Designing a nanobody against a Cyclobacteriaceae lipocalin

This site mixes acidic side chains, hydrophobic patches and exposed strand backbone, so a binder must cover nonpolar surface without stranding charges or hydrogen-bonding groups away from water. The target is an apolipoprotein D and lipocalin family protein from Cyclobacteriaceae, and the binder is a nanobody. All structures and binding outcomes here are computed, and none has been checked by experiment.

Target sequence: MKKILFVVLLALPILTACKEDEKPDEEAFIFGQWNLQCEGNCIQIYKFEGGKLYEDNMRSFREAPIIVYKTTPMDSRYWALGQELEDSFPKDYLMPRGLQFIACSNCVEEGGYYLAFEREAEIIWWQVGRIPELWPEEIRPFMEKMIETMRQFPPQQ

Starting nanobody: QVQLQESGGGLVQAGSSLRLACAATGSVSSISQMGWYRQAPGKQRGMVAIITNGGRTYYADSVKGRFTISRDNAKNTVYLQMNSLKPEDTATYYCHALRLDEDSPPGVYKRYWGQGTQVTVSS

Backbone model:
Amino acid sequence: MKKILFVVLLALPILTACKEDEKPDEEAFIFGQWNLQCEGNCIQIYKFEGGKLYEDNMRSFREAPIIVYKTTPMDSRYWALGQELEDSFPKDYLMPRGLQFIACSNCVEEGGYYLAFEREAEIIWWQVGRIPELWPEEIRPFMEKMIETMRQFPPQQ
Amino acid sequence: QVQLQESGGGLVQAGSSLRLACAATGSVSSISQMGWYRQAPGKQRGMVAIITNGGRTYYADSVKGRFTISRDNAKNTVYLQMNSLKPEDTATYYCHALRLDEDSPPGVYKRYWGQGTQVTVSS
């Protein structure tokens, strides 16, 4: 059952809790980077949720999975890029492996890339190191796409 | 496996204070952080304040200096002291907890939400 037609059923909200072309759950796709040896804004993390992109509202990364986001989305011209990036996420490789740190022998001293899915009932996250030669080949196309995508975004501050 | 119960909401005038409480029960031993989110009609749910099991705190910019989060570890309860309330603080406030899922492969945290308590600030 699709979203309720306005003409057919105004009072249907109670009835729609259980059926349909339903998304598995509301989830946000999180991606970006942080740097530890920088001045000014040391974090560039984005949330793709509900078809919209949101920027972080922080100056530095402290610890996963704590990210604060702006409540106003980015310009709508960027939203499709978030969807394209999520669609390319290497789920078959990353979800079953359970690695929080990938090619990331010392992200604390270098910074790194942050990836996550945030759902109503769970959060799963990964940190990826900044040395591309060490990336598993299974994630390399995605990592390259993510970096190029982020270059298209406006600078924060 | 974790249940969260909020209390302390209400209707107050601008400039007033309120204190929210959230008690956690169930599998509480591996809760890694607790906090508060809020949602006003037509807006996304957003973080208000978080406290980690190590005692570090994080705040949304809109509440810094007015709100204080604290935790009573013996009671597994977090509090949100809200001072100098503004009409913009009107929202449903949700308690939130993250628990490390030791039975799942790595980097998975289970999220738990309270049912929400309404805070309404009139001018």

Numbering is sequential along each chain and follows no antibody scheme. At the start, the binder's CDR3 pairs with the target's backbone at Ala121, Ile123 and Trp125, while CDR1, CDR2 and the framework reach target Arg62, Ile66 and Val68. Each trial makes one substitution in the parent, the best design so far.

Trial 1. Arg56→Ile changes a CDR2 residue that has no stable contact with the target. The variant is expected to be a stronger binder and becomes the parent. Ile56 only grazes target Arg62, while binder Tyr58 gains packing against target Met58 and Val68. Removing a positive charge near Arg62 may help, as may the new seating of the tyrosine.

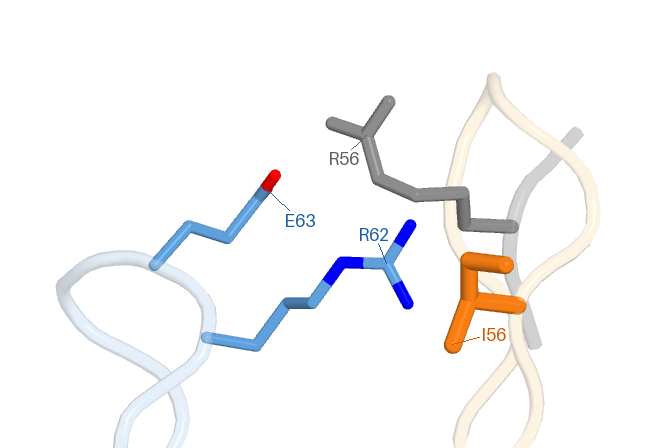
Arg56→Ile near target Arg62 and Glu63, with the old side chain in gray, the new one in orange and target residues in blue. Each close-up shows one of several predicted models, with close polar atoms joined by dashes; a bond that most other predictions lack is treated as absent in the text.

Trial 2. Arg111→Trp replaces a CDR3 residue that lies along target Glu120 through Ile123, hydrogen bonds to the backbone of Arg119 and pairs its own backbone with Ala121. A much weaker binder is expected. No reliable pose emerges, so there are no new contacts to read. The rigid indole probably cannot follow the path of the slender arginine.

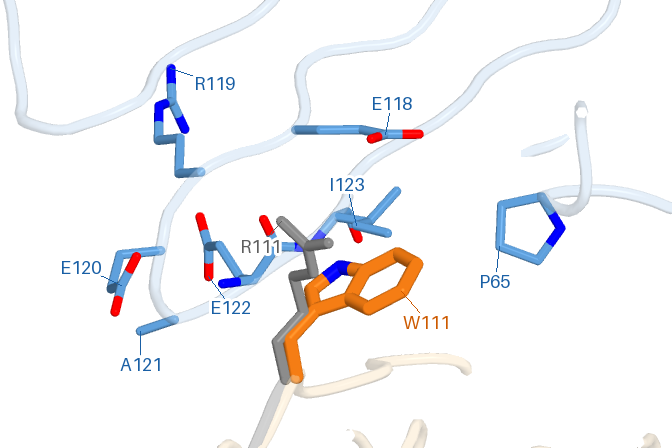
Arg111→Trp laid onto the parent's pose, with target Pro65 and Glu118 through Ile123.

Trial 3. Arg111→Lys keeps the positive charge in that same position along the target's Arg119 to Ile123 stretch. This is expected to be a weaker binder. Lysine retains the hydrogen bonds to Arg119 and Ala121 and adds a salt bridge to target Glu118, but stops packing on Glu120 and Ile123. Binder Arg45 and Trp113 also lose their polar links to Glu120, suggesting that the new ion pair comes at the cost of the surrounding network.

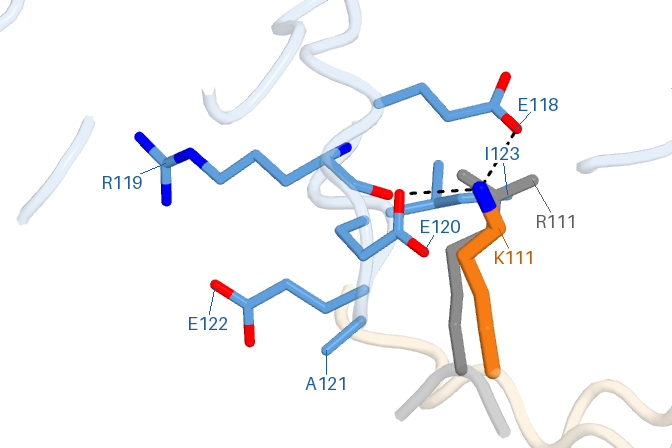
Arg111→Lys beside target Glu118 through Ile123.

Trial 4. Gly107→Asn adds a side chain to a CDR3 residue whose only contact is a backbone hydrogen bond with target Trp125. The result is expected to be a stronger binder, and it is carried forward. Asn107 keeps that bond, adds side-chain hydrogen bonds to the backbone of target Leu99 and Trp125, and packs against both and Gln100. Binder Pro106 and Val108 pick up contacts too. A small amide seems well suited to the backbone groups exposed here.

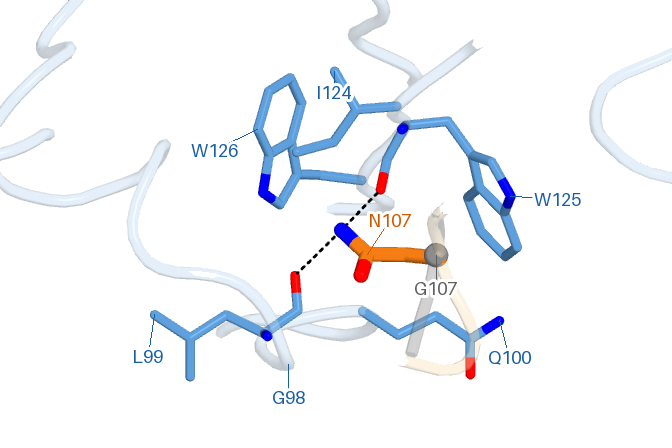
Gly107→Asn among target Leu99, Gln100 and Trp125.

Trial 5. Lys110→Pro alters the CDR3 residue that forms a salt bridge with target Glu122. The variant is expected to be a far weaker binder, and the model cannot place it with confidence. Proline removes the charge and also constrains the backbone between binder Tyr109 and Arg111, both of which pair with the target. Either effect could be responsible.

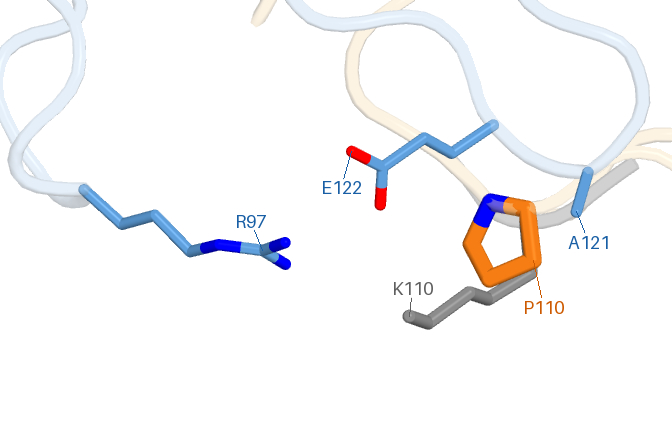
Lys110→Pro laid onto the parent's pose, near target Arg97, Ala121 and Glu122.

Trial 6. Val108→Phe enlarges a CDR3 side chain resting on target Glu122 and Ile124. It is expected to make a much weaker binder. Phe108 keeps only the Ile124 contact, and the neighboring Asn107 loses its bond to target Leu99. Valine is compact and favors extended backbone, so the ring may disturb how this segment lies against the target.

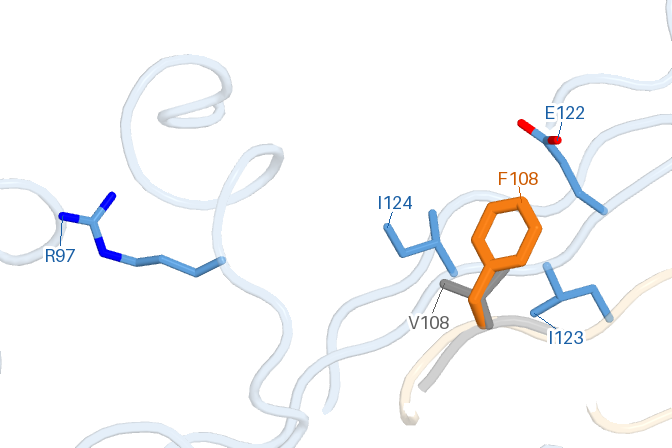
Val108→Phe next to target Glu122 and Ile124.

Trial 7. Arg111→Gln puts a neutral amide where arginine spans target Arg119 to Ile123. The expectation is a far weaker binder. Glutamine preserves the hydrogen bonds to Arg119 and Ala121, but no longer packs on Glu120 or Glu122, and binder Leu98 loses target Ile123. Those hydrogen bonds appear insufficient without the length and charge of arginine.

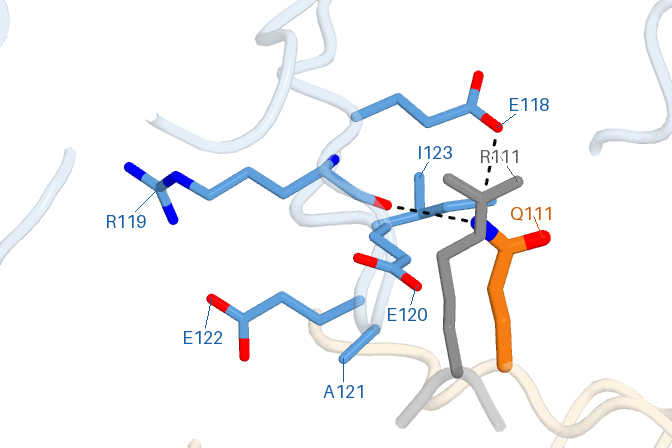
Arg111→Gln alongside target Glu118 through Ile123.

Trial 8. Arg111→Ile offers a branched hydrocarbon in place of the side chain that covers target Glu120 through Ile123 and bonds to Arg119. This too is expected to be a much weaker binder. Isoleucine maintains the packing and the backbone pairing with Ala121, but cannot make the Arg119 bond. Packing alone seems inadequate in such acidic surroundings.

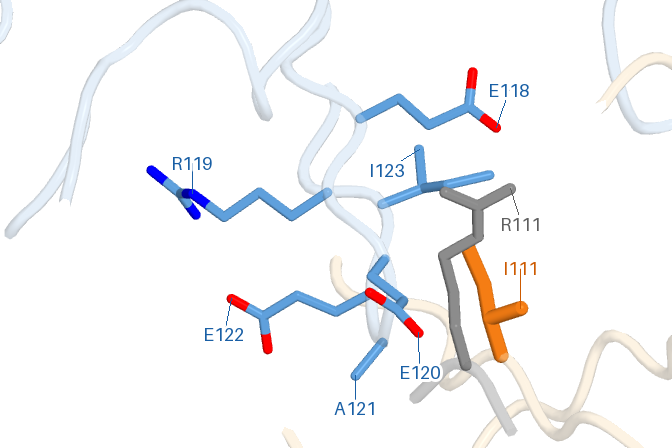
Arg111→Ile against target Glu118 through Ile123.

Trial 9. Leu98→His changes a CDR3 residue that sits against target Pro65 and Ile123. A weaker binder is expected. His98 makes only glancing contact with either, and although binder Arg111 gains a salt bridge to target Glu118, this does not compensate. A flat, polar imidazole is probably a poorer match than leucine for these nonpolar partners.

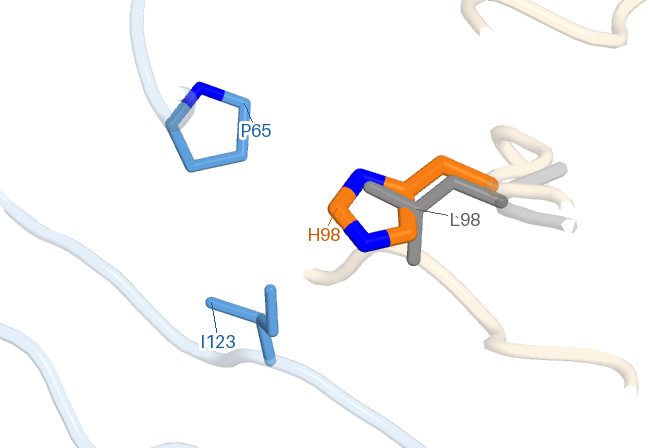
Leu98→His facing target Pro65 and Ile123.

Trial 10. Arg111→Trp is tried again, now in the parent carrying Asn107, where arginine still runs from target Arg119 to Ile123. Once more it is expected to be a far weaker binder, with no dependable pose. The added contacts at binder position 107 apparently cannot make up for the change.

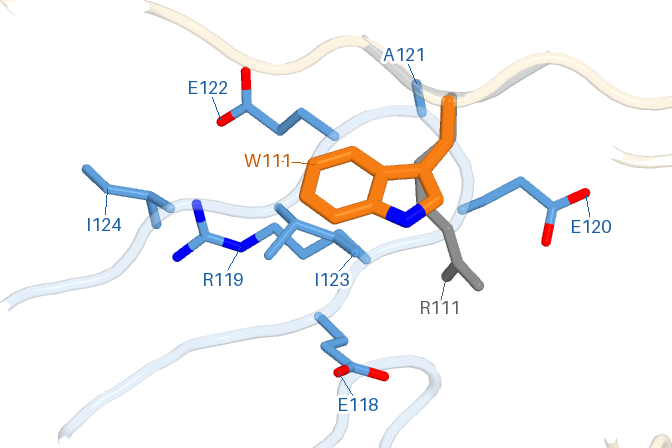
Arg111→Trp laid onto the parent's pose, with target Glu118 through Ile124.

Trial 11. Arg111→Tyr sets a smaller aromatic with a hydroxyl where arginine bonds to target Arg119 and packs along Glu120 through Ile123. The variant is expected to be a much weaker binder. It also yields no trustworthy pose, which suggests that a neutral ring is a poor replacement even when it carries a hydrogen-bond donor.

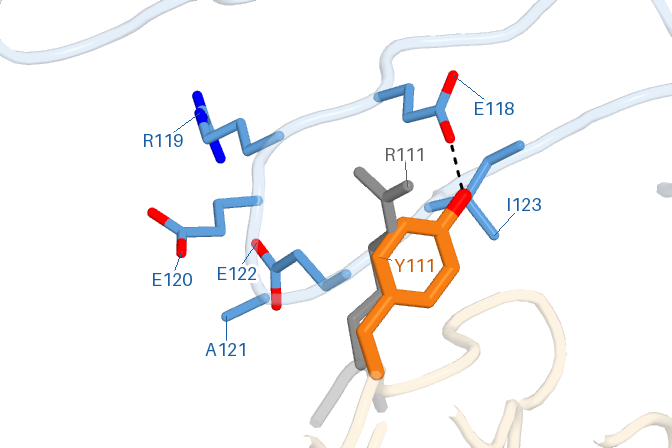
Arg111→Tyr laid onto the parent's pose, beside target Glu118 through Ile123.

Trial 12. Thr52→Ser removes a methyl from a CDR2 residue that just brushes target Ile66. It is expected to be about as strong a binder as the parent, which stays. Ser52 and binder Tyr58 each form a hydrogen bond to target Glu63, and binder Ile50 packs on Ile66. The new bonds may do little more than replace bonds to water.

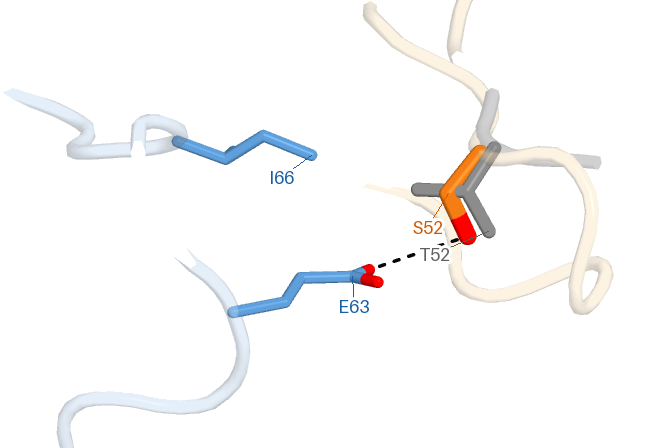
Thr52→Ser near target Glu63 and Ile66.

Trial 13. Pro105→Gly loosens CDR3 at a residue that leans on target Gly98. Expected binding strength is essentially unchanged, and the substitution is not kept. Gly105 has no lasting contact, but binder Pro106 takes over against Gly98, which may explain the tolerance.

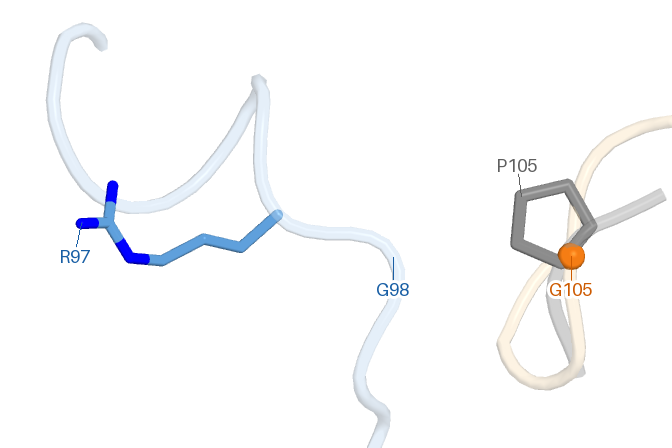
Pro105→Gly by target Arg97 and Gly98.

Trial 14. Arg111→Lys returns in the Asn107 parent, replacing the arginine that bonds to target Arg119 and covers Glu120 through Ile123. It is again expected to be a weaker binder. Lysine bridges to target Glu118 and this time keeps Ile123, yet it still leaves Glu120, as do the polar links from binder Arg45 and Trp113. Charge probably matters, since lysine suffers less than the neutral replacements, but arginine seems better at keeping Glu120 engaged.

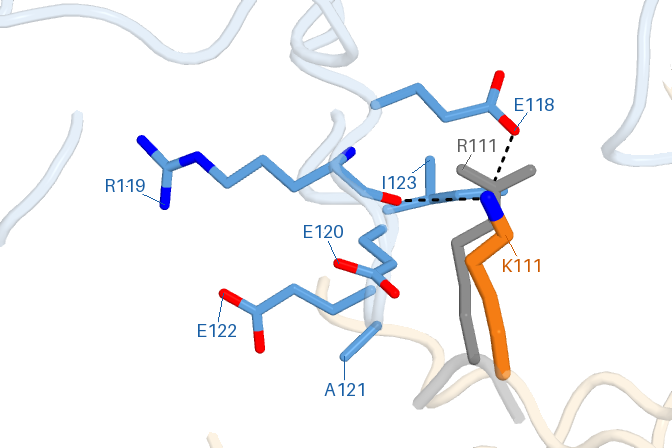
Arg111→Lys with target Glu118 through Ile123.

Trial 15. Asn107→Leu exchanges the amide that bonds to the backbone of target Leu99 and Trp125 for a hydrocarbon of similar size. A far weaker binder is expected. Leu107 contacts only target Gln100, and even the backbone pairing with Trp125, which glycine could make, is gone. The benefit of asparagine therefore seems to come from its polarity or backbone preferences more than its bulk.

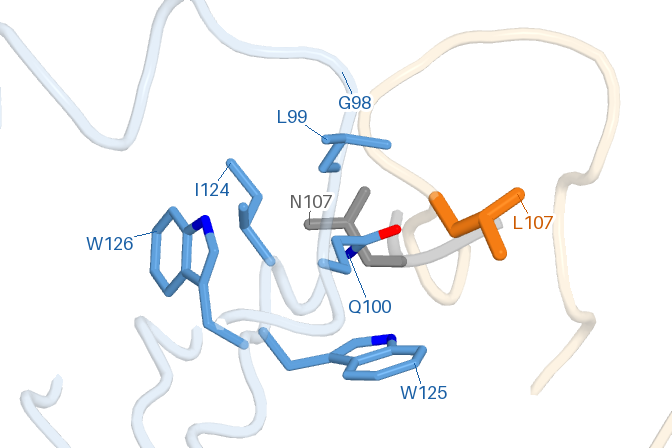
Asn107→Leu among target Leu99, Gln100 and Trp125.

Trial 16. Leu100→Pro changes a CDR3 residue with no persistent target contact. The variant is expected to be a stronger binder and becomes the parent. Pro100 also stays clear of the target. Binder Pro106 gains target Gly98, while Tyr58 loses target Ile66 and Asn107 loses its bond to target Leu99. These contacts do not explain the gain, though proline may stiffen the loop in a useful shape.

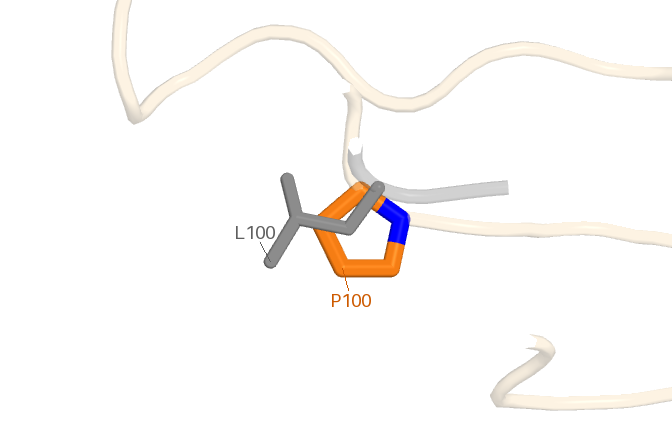
Leu100→Pro, with no target residue close enough to be drawn.

Trial 17. Pro105→Asp puts a negative charge at the CDR3 position resting on target Gly98. This is expected to be a weaker binder. Asp105 packs against target Arg97 without forming a salt bridge, and Asn107 regains its bond to target Leu99 to no net benefit. Since glycine is tolerated here in the earlier parent, an unpaired carboxylate is a likelier cause than loss of the ring.

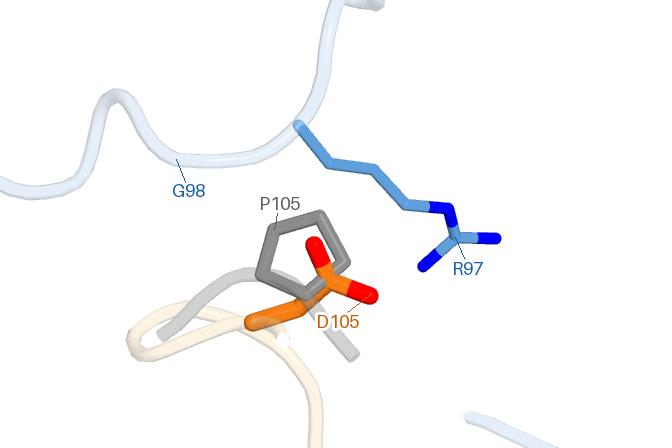
Pro105→Asp beside target Arg97 and Gly98.

Trial 18. Tyr58→Ile replaces the CDR2 aromatic that lies against target Met58 and Val68. The change is expected to give a weaker binder. Ile58 contacts target Ile66 instead, and binder Pro106 loses target Gly98. The shorter side chain probably cannot span the patch that tyrosine covers.

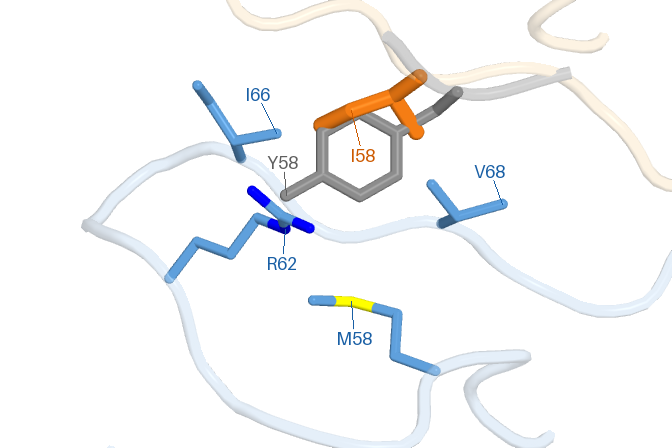
Tyr58→Ile near target Met58, Ile66 and Val68.

The best design is the one from trial 16, combining Arg56→Ile, Gly107→Asn and Leu100→Pro. It has a confidently modelled interface and is expected to be a much stronger binder than the starting nanobody.

Final nanobody: QVQLQESGGGLVQAGSSLRLACAATGSVSSISQMGWYRQAPGKQRGMVAIITNGGITYYADSVKGRFTISRDNAKNTVYLQMNSLKPEDTATYYCHALRPDEDSPPNVYKRYWGQGTQVTVSS

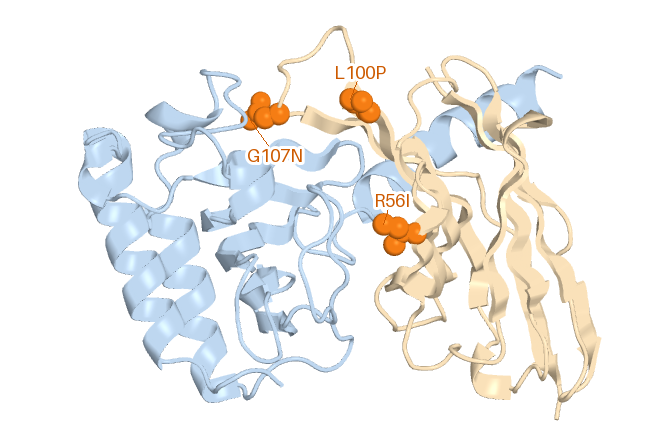
The final complex, with the target in pale blue, the binder in pale orange and the side chains that differ from the start as orange spheres.

For this target, the predictions favor an extended CDR3 whose residues 107, 109 and 111 pair with the backbone of target Trp125, Ile123 and Ala121. Binder position 111 is the most demanding of those tried: arginine supplies charge, long packing and a bond to the target's Arg119 backbone together, with framework Arg45 and Trp113 holding target Glu120 alongside. The binder also does best with a small amide at 107, compact valine at 108 and lysine at 110 opposite target Glu122.

Around that strand, the predictions favor leucine at binder position 98 against target Ile123, tyrosine at 58 across target Met58 and Val68, isoleucine over arginine at 56 near target Arg62, and proline at 100 away from the interface. Serine at 52 and glycine at 105 make little difference. They disfavor every tested replacement of Arg111, proline at 110, an aromatic at 108, leucine at 107, histidine at 98, aspartate at 105 and isoleucine at 58. An extra salt bridge to target Glu118 never comes with a predicted gain, so it is a poor trade for the contacts already in place.